# A minibinder against a Phytophthora E3 ubiquitin-protein ligase

The target is an E3 ubiquitin-protein ligase from Phytophthora, possibly a single domain of it.

Target sequence: MAARDACWWLSPWKKLDQEWQAACARGQQQLAKVADSVQKTTLDEKRRQRYEMILLEVLSMYEHELVAKSLIASDIFECFKHETVTIYLASWQMQPHIDRQRLEELETLIQNDLHYQTQKPRR

Starting binder: MSEEEKKESLEKIIKELEELKEKASGELREEIEETIYALKANEGNVTGNILYIAKLLLSAVKKRMQ

Predicted starting complex, target first:
Amino acid sequence: MAARDACWWLSPWKKLDQEWQAACARGQQQLAKVADSVQKTTLDEKRRQRYEMILLEVLSMYEHELVAKSLIASDIFECFKHETVTIYLASWQMQPHIDRQRLEELETLIQNDLHYQTQKPRR
Amino acid sequence: MSEEEKKESLEKIIKELEELKEKASGELREEIEETIYALKANEGNVTGNILYIAKLLLSAVKKRMQ
């Protein structure tokens, strides 16, 4: 089946693209929320630098994944082999540059630090 | 990189994935099996893009198994 005449991968790819766009929007909203909290909170320079490095690490993951997805998108429309398209879709779904465990760790670190600002224990 | 070097490189990546599959279970094991199947289907004509993607998939599997 020629990819030009019957693009069997367009429907599954569109679903995966929508999931990717939704994930990016959620990430953007979380980063904006953290940035707003930092602006409203008086932080020493060391903590501010740490938050900046965390935000840059997260951004780097998404930027690299976007580059990989752009490469797939530019090539998939000229690809006539079913097997090549299959590996492109698998990579799109797996999101190899997005380290989910690391993202959970970074979110927890930020949440714990923000809670400390509002809940200082009595001693 | 020559066509022979690309094929050898892909074969090495597939071998590493098969070894990781033996240590994996559940959904991750199934994803590795599907990845190996798709990569083997591309052994006849290994392009630079296929090799790049294969390296990314191997790295992602290794991270999930840490």

All structures and binding effects here come from a computational model, not from measurement.

## The binder's third helix

Round 1 changes binder leucine 57 to asparagine and lysine 63 to glutamate. The leucine rests on target Ile87 and Ser91, while the lysine grazes target Asp99. Computed binding goes down, and the starting design remains the running best. The variant has no reliable placement on the target. A polar amide in a nonpolar contact could be responsible, as could an acid near Asp99.

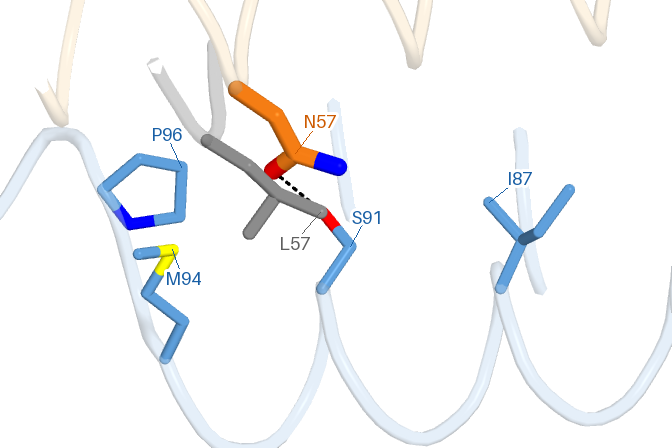
Binder leucine 57 to asparagine, with the old side chain gray, the new one orange, and target Ile87, Ser91, Met94 and Pro96 blue. Dashes in these pictures mark polar contacts in a single prediction; the description keeps to bonds found in a majority of the models.

Round 2 converts binder tyrosine 52 to isoleucine, where the ring lies against target Leu71. The result is a predicted loss, and tyrosine stays. The model finds no convincing bound arrangement, which suggests that a shorter, branched hydrophobe cannot replace the broad ring.

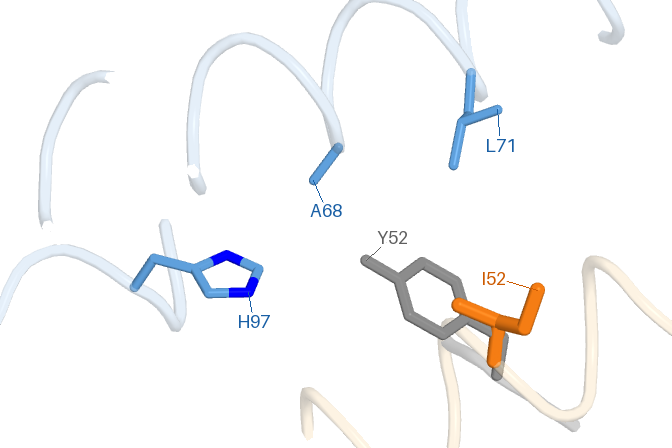
Binder tyrosine 52 to isoleucine, beside target Ala68, Leu71 and His97.

Round 3 changes binder isoleucine 53 to phenylalanine and lysine 63 to arginine. Isoleucine touches target Ile72, Ile87, Tyr88 and Ser91; lysine just reaches target Asp99. Computed binding goes up, making this the running best. Phe53 gives up Ile87 but adds target Ala68 and Leu71, while Arg63 meets Asp99 and hydrogen-bonds to the backbone of target Pro96. Wider nonpolar coverage and the new polar anchor may both help, but their shares cannot be separated.

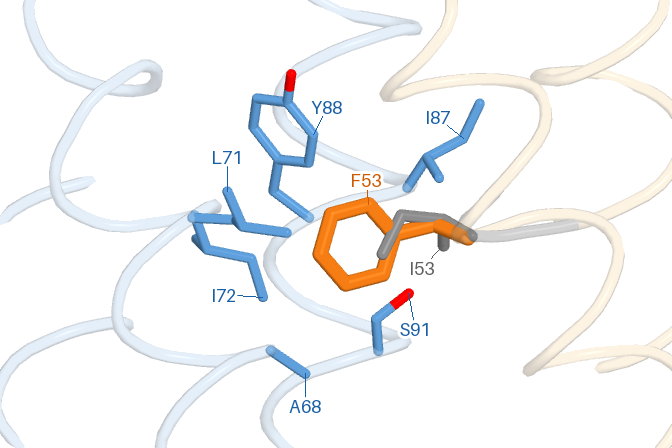
Binder isoleucine 53 to phenylalanine, among target Ala68, Leu71, Ile72, Ile87, Tyr88 and Ser91.

Round 4 takes binder phenylalanine 53 to alanine and leucine 57 to valine. The ring covers the patch just described, and the leucine now touches target Ala90, Ser91 and Met94. Computed binding is about level, and neither substitution is kept. Ala53 retains only target Tyr88, while Val57 keeps the leucine's partners. New contacts elsewhere, including binder Ala60 against target Met94, may offset the missing ring.

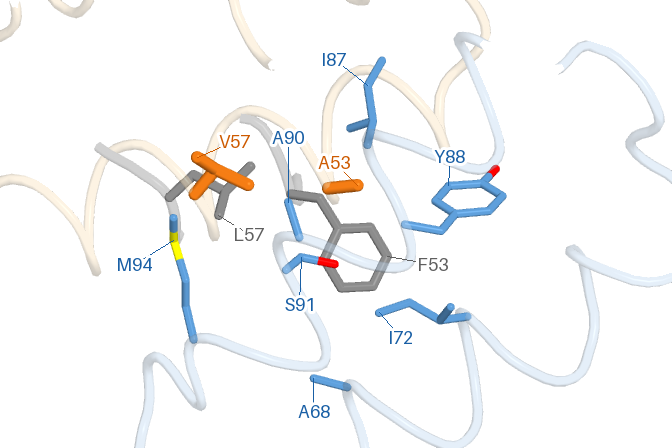
Binder phenylalanine 53 to alanine and leucine 57 to valine, near target Ile72, Tyr88, Ala90, Ser91 and Met94.

Round 5 changes binder leucine 56 to phenylalanine, at a contact with Pro96 and His97 in a target loop. The variant is inferior by the score and is dropped. Its position on the target is uncertain; the rigid ring may be too bulky for a space that accommodates leucine.

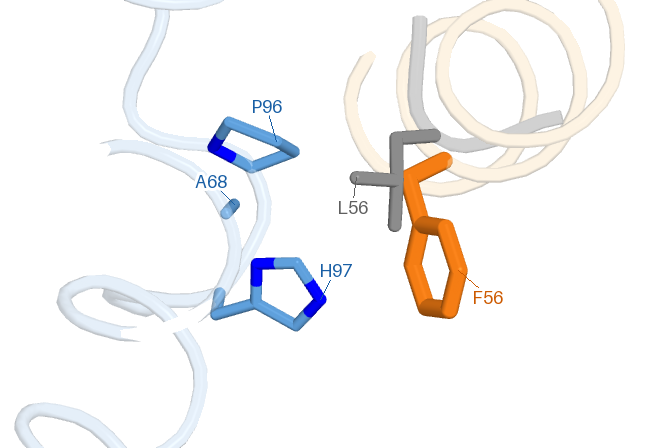
Binder leucine 56 to phenylalanine, with target Ala68, Pro96 and His97.

## Around target Met94 and Tyr88

Round 6 converts glutamate 31 to leucine in the binder's second helix, where the acid lies against target Met94. A large predicted gain makes this the running best. Leu31 touches target Ala90 and Gln93 as well as Met94. Binder Leu28 and Ala60 also close in on that methionine, and binder Asn49 gains a hydrogen bond to target Tyr88. Leucine probably suits this largely nonpolar patch because it can be buried without the cost of stripping water from a charge.

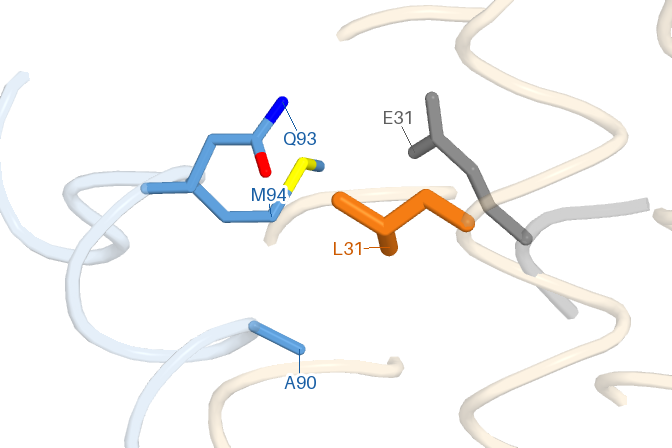
Binder glutamate 31 to leucine, beside target Ala90, Gln93 and Met94.

Round 7 changes asparagine 49 to arginine in the binder's third helix, replacing the hydrogen-bond partner of target Tyr88. Computed binding hardly moves, so asparagine stays. Arg49 forms a salt bridge with target Asp75 and leans on Tyr88, but the hydrogen bond disappears and binder Ile50 leaves target Thr84. The new ion pair may merely repay these losses.

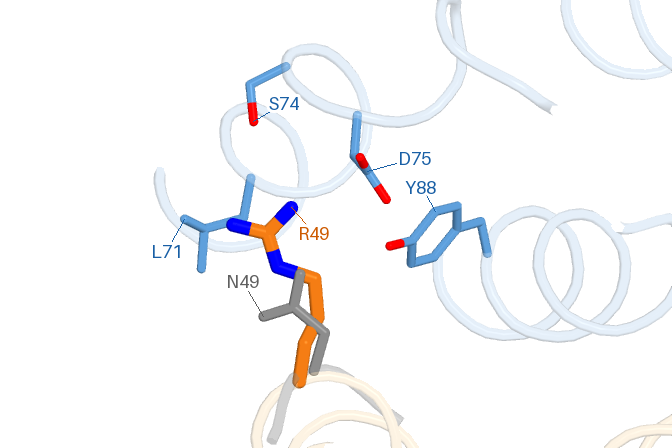
Binder asparagine 49 to arginine, near target Leu71, Ser74, Asp75 and Tyr88.

## Target Ile87 and the surrounding rim

Round 8 combines binder leucine 39 to isoleucine, in the second helix, with tyrosine 52 to glycine. The original residues contact target Ile87 and Leu71, respectively. Computed binding goes down sharply, and the pair is discarded. No dependable complex emerges. Glycine removes the ring and tends to loosen helices, though isoleucine's branching could also fit poorly.

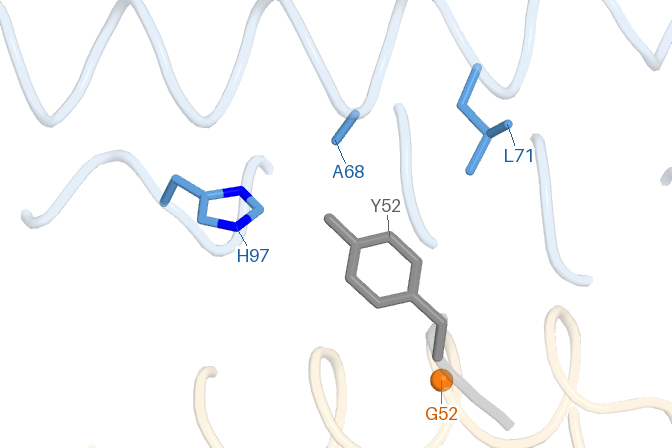
Binder tyrosine 52 to glycine, with target Ala68, Leu71 and His97.

Round 9 changes binder leucine 39 to valine and arginine 64 to tryptophan. Leucine sits on target Ile87; arginine lies along target Met94 and hydrogen-bonds to its backbone, close to the like charge of target Arg100. By the score, the variant is far inferior to the running best. Val39 only brushes Ile87, and Trp64 scarcely reaches Met94. Lost packing and hydrogen bonding apparently outweigh any relief from charge repulsion.

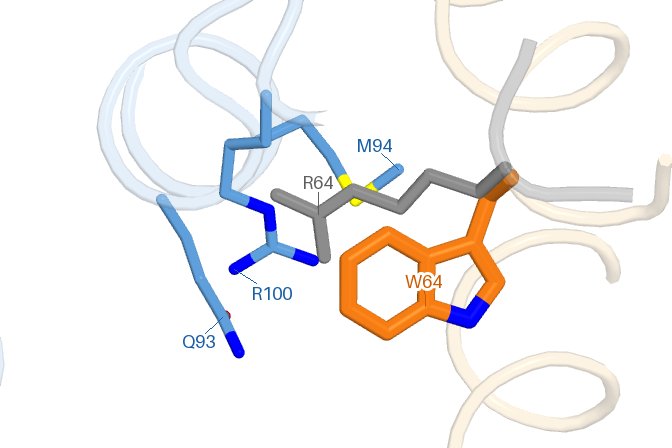
Binder arginine 64 to tryptophan, near target Gln93, Met94 and Arg100.

Round 10 takes binder alanine 41 to aspartate and arginine 63 to asparagine. The alanine, in the second helix, touches target Glu83; the arginine bonds to the target's Pro96 backbone and forms a salt bridge with its Asp99. The pair brings a predicted loss and is set aside. Asp41 pairs with target Lys81 but sits beside the negative Glu83, while Asn63 offers only a hydrogen bond to Asp99. Repulsion, a diminished loop anchor or both could be the cause.

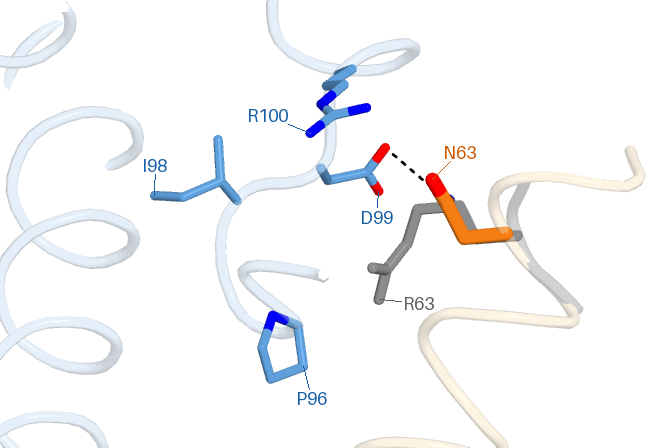
Binder arginine 63 to asparagine, beside target Pro96, Ile98, Asp99 and Arg100.

Round 11 changes binder alanine 38 to glycine and isoleucine 50 to serine. From the second helix, alanine meets target Glu83, Thr86 and Ile87; from the third, isoleucine meets target Thr84 and Ile87. Computed binding falls far below that of the running best. The model cannot place the variant reliably. Both substitutions remove nonpolar surface around Ile87 and may also destabilize their helices.

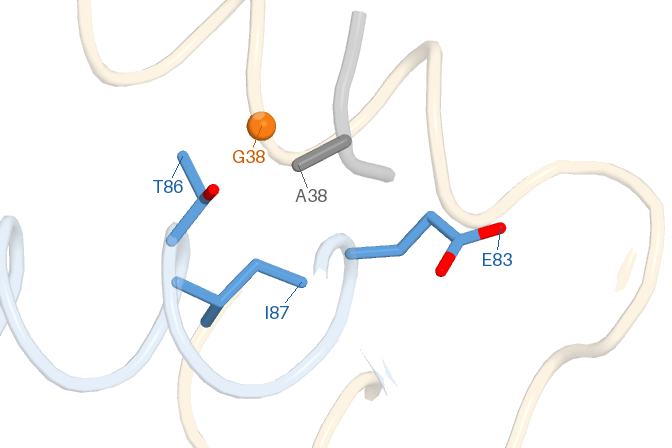
Binder alanine 38 to glycine, with target Glu83, Thr86 and Ile87.

Round 12 converts binder alanine 41 to glycine, removing the methyl group beside target Glu83. There is no clear predicted change, and alanine is retained. Gly41 makes a backbone hydrogen bond to target Lys81, while binder Asn42 loses its bond to that lysine. These and other shifts plausibly cancel.

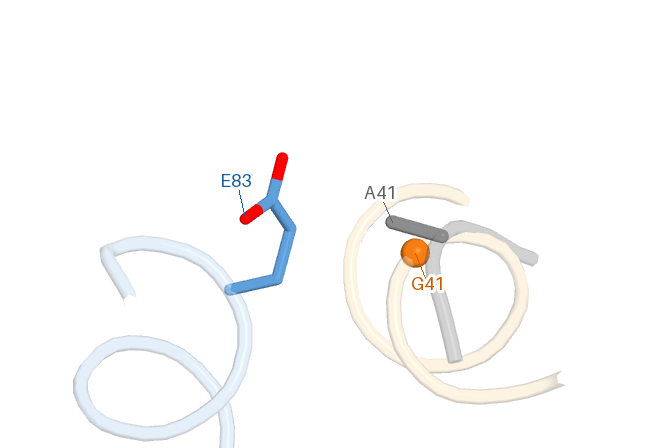
Binder alanine 41 to glycine, next to target Glu83.

Round 13 pairs binder tyrosine 52 to alanine with glutamine 66 to leucine. Tyrosine covers target Leu71, and the terminal glutamine skims target Gln101. The predicted loss is large, and neither is adopted. With no trustworthy complex to inspect, the missing ring is the likelier cause, given the loss when tyrosine alone is replaced in round 2.

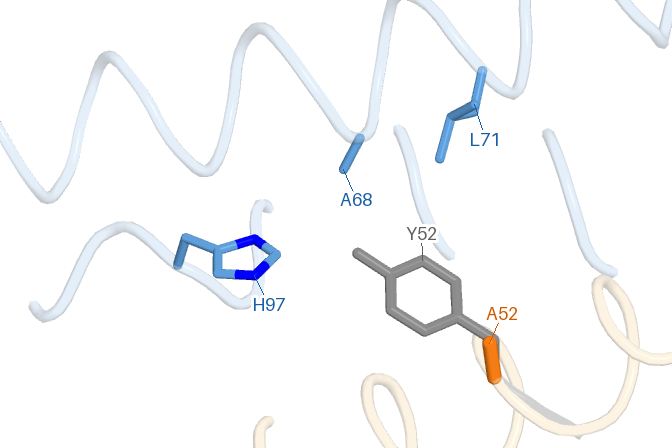
Binder tyrosine 52 to alanine, near target Ala68, Leu71 and His97.

## Along the target helix from Glu83 to Met94

Round 14 changes binder leucine 39 to alanine and asparagine 49 to serine. Leucine contacts target Ile87, and asparagine hydrogen-bonds to target Tyr88. Computed binding goes down steeply, leaving the running best unchanged. Ala39 has no persistent partner on the target, and Ser49 hardly meets Tyr88. Both seem too short, and new contacts, such as binder Tyr37 on target Thr86, do not compensate.

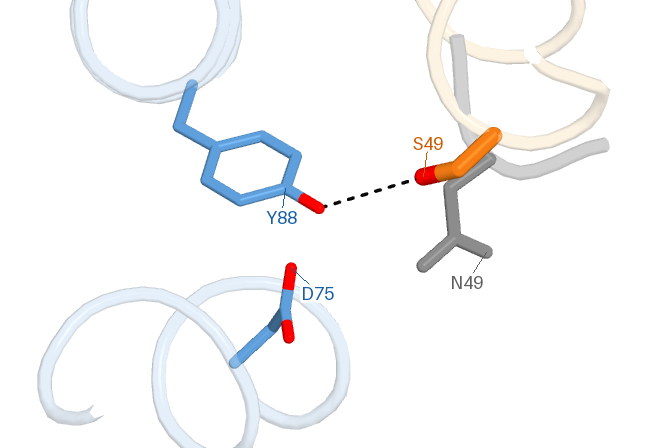
Binder asparagine 49 to serine, with target Asp75 and Tyr88.

Round 15 takes binder asparagine 42 to alanine, in the second helix, and leucine 57 to phenylalanine. Asparagine hydrogen-bonds to target Lys81; leucine touches target Ala90, Ser91 and Met94. The variant is superior by the score and becomes the running best. Ala42 only grazes target Glu83 and Ile87, Phe57 rests on Ala90 and Met94, and binder Arg64 loses its hydrogen bond. Binder Glu34 and Thr35 now reach target Thr86 and Ala90, respectively. The second helix may sit more snugly, but the contacts do not clearly explain the gain or assign it to either substitution.

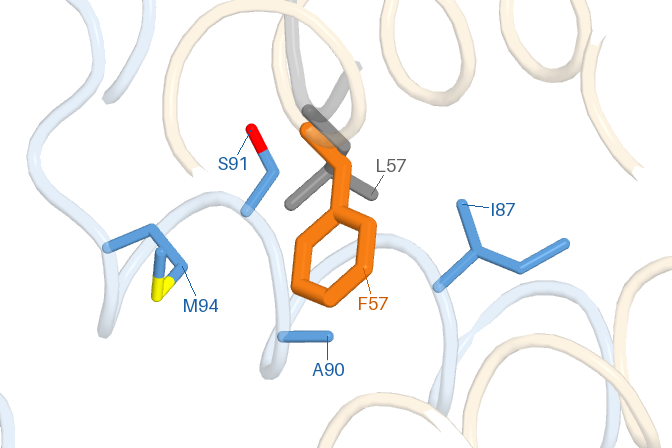
Binder leucine 57 to phenylalanine, among target Ile87, Ala90, Ser91 and Met94.

Round 16 changes binder leucine 39 to tyrosine and arginine 64 to alanine, at contacts with target Ile87 and Met94, respectively. Computed binding goes down, and both are rejected. Tyr39 still meets Ile87, but Ala64 nearly loses Met94, and binder Phe53 parts from target Leu71. The larger residue may shift the binder, while the smaller leaves the methionine less covered.

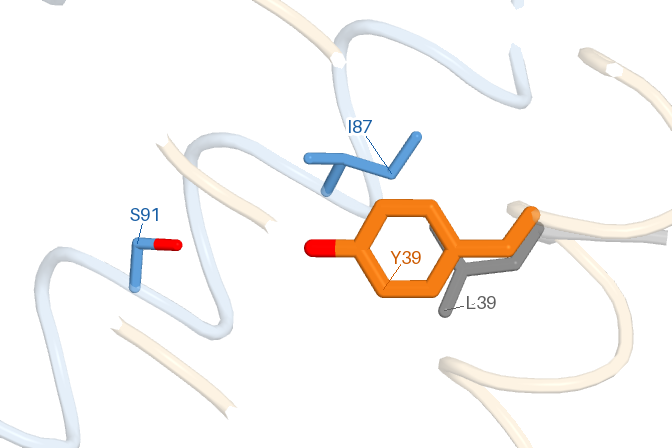
Binder leucine 39 to tyrosine, beside target Ile87 and Ser91.

## The interface as a whole

The best design comes from round 15 and shows a large predicted gain over the start. It carries glutamate 31 to leucine, asparagine 42 to alanine, isoleucine 53 to phenylalanine, leucine 57 to phenylalanine and lysine 63 to arginine, and its interface is modelled with confidence.

Final binder: MSEEEKKESLEKIIKELEELKEKASGELRELIEETIYALKAAEGNVTGNILYFAKLFLSAVKRRMQ

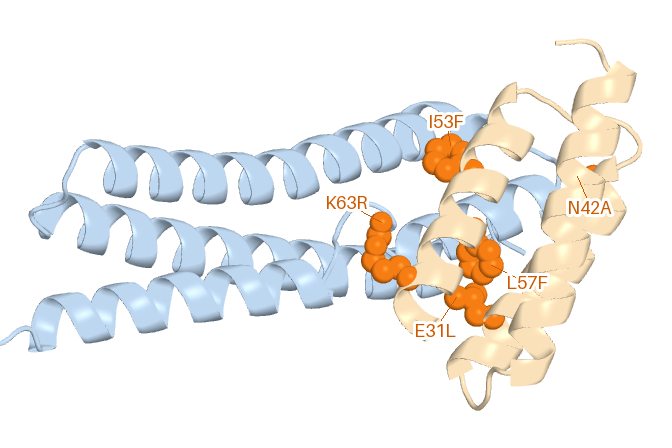
The final complex, with the target pale blue, the binder pale orange and side chains that differ from the start as orange spheres.

The predictions favor a mostly nonpolar face across two binder helices, with polar contacts at its edges. Single substitutions give the clearest support to binder Leu31 against target Met94, Tyr52 against target Leu71, and Leu56 against target Pro96 and His97.

Paired substitutions give more tentative support to binder Ala38, Leu39 and Ile50 around target Ile87, Arg63 at target Pro96 and Asp99, and Arg64 along target Met94. Phenylalanine appears in predicted gains at both binder positions 53 and 57, although a variant with smaller residues at both holds level in round 4.

The predictions disfavor an acid at binder position 31, removal of the ring at 52 and added bulk at 56. Every variant that replaces binder Leu39 also fares worse, though always alongside another substitution. New salt bridges at the rim bring no predicted gain here when existing contacts are lost with them.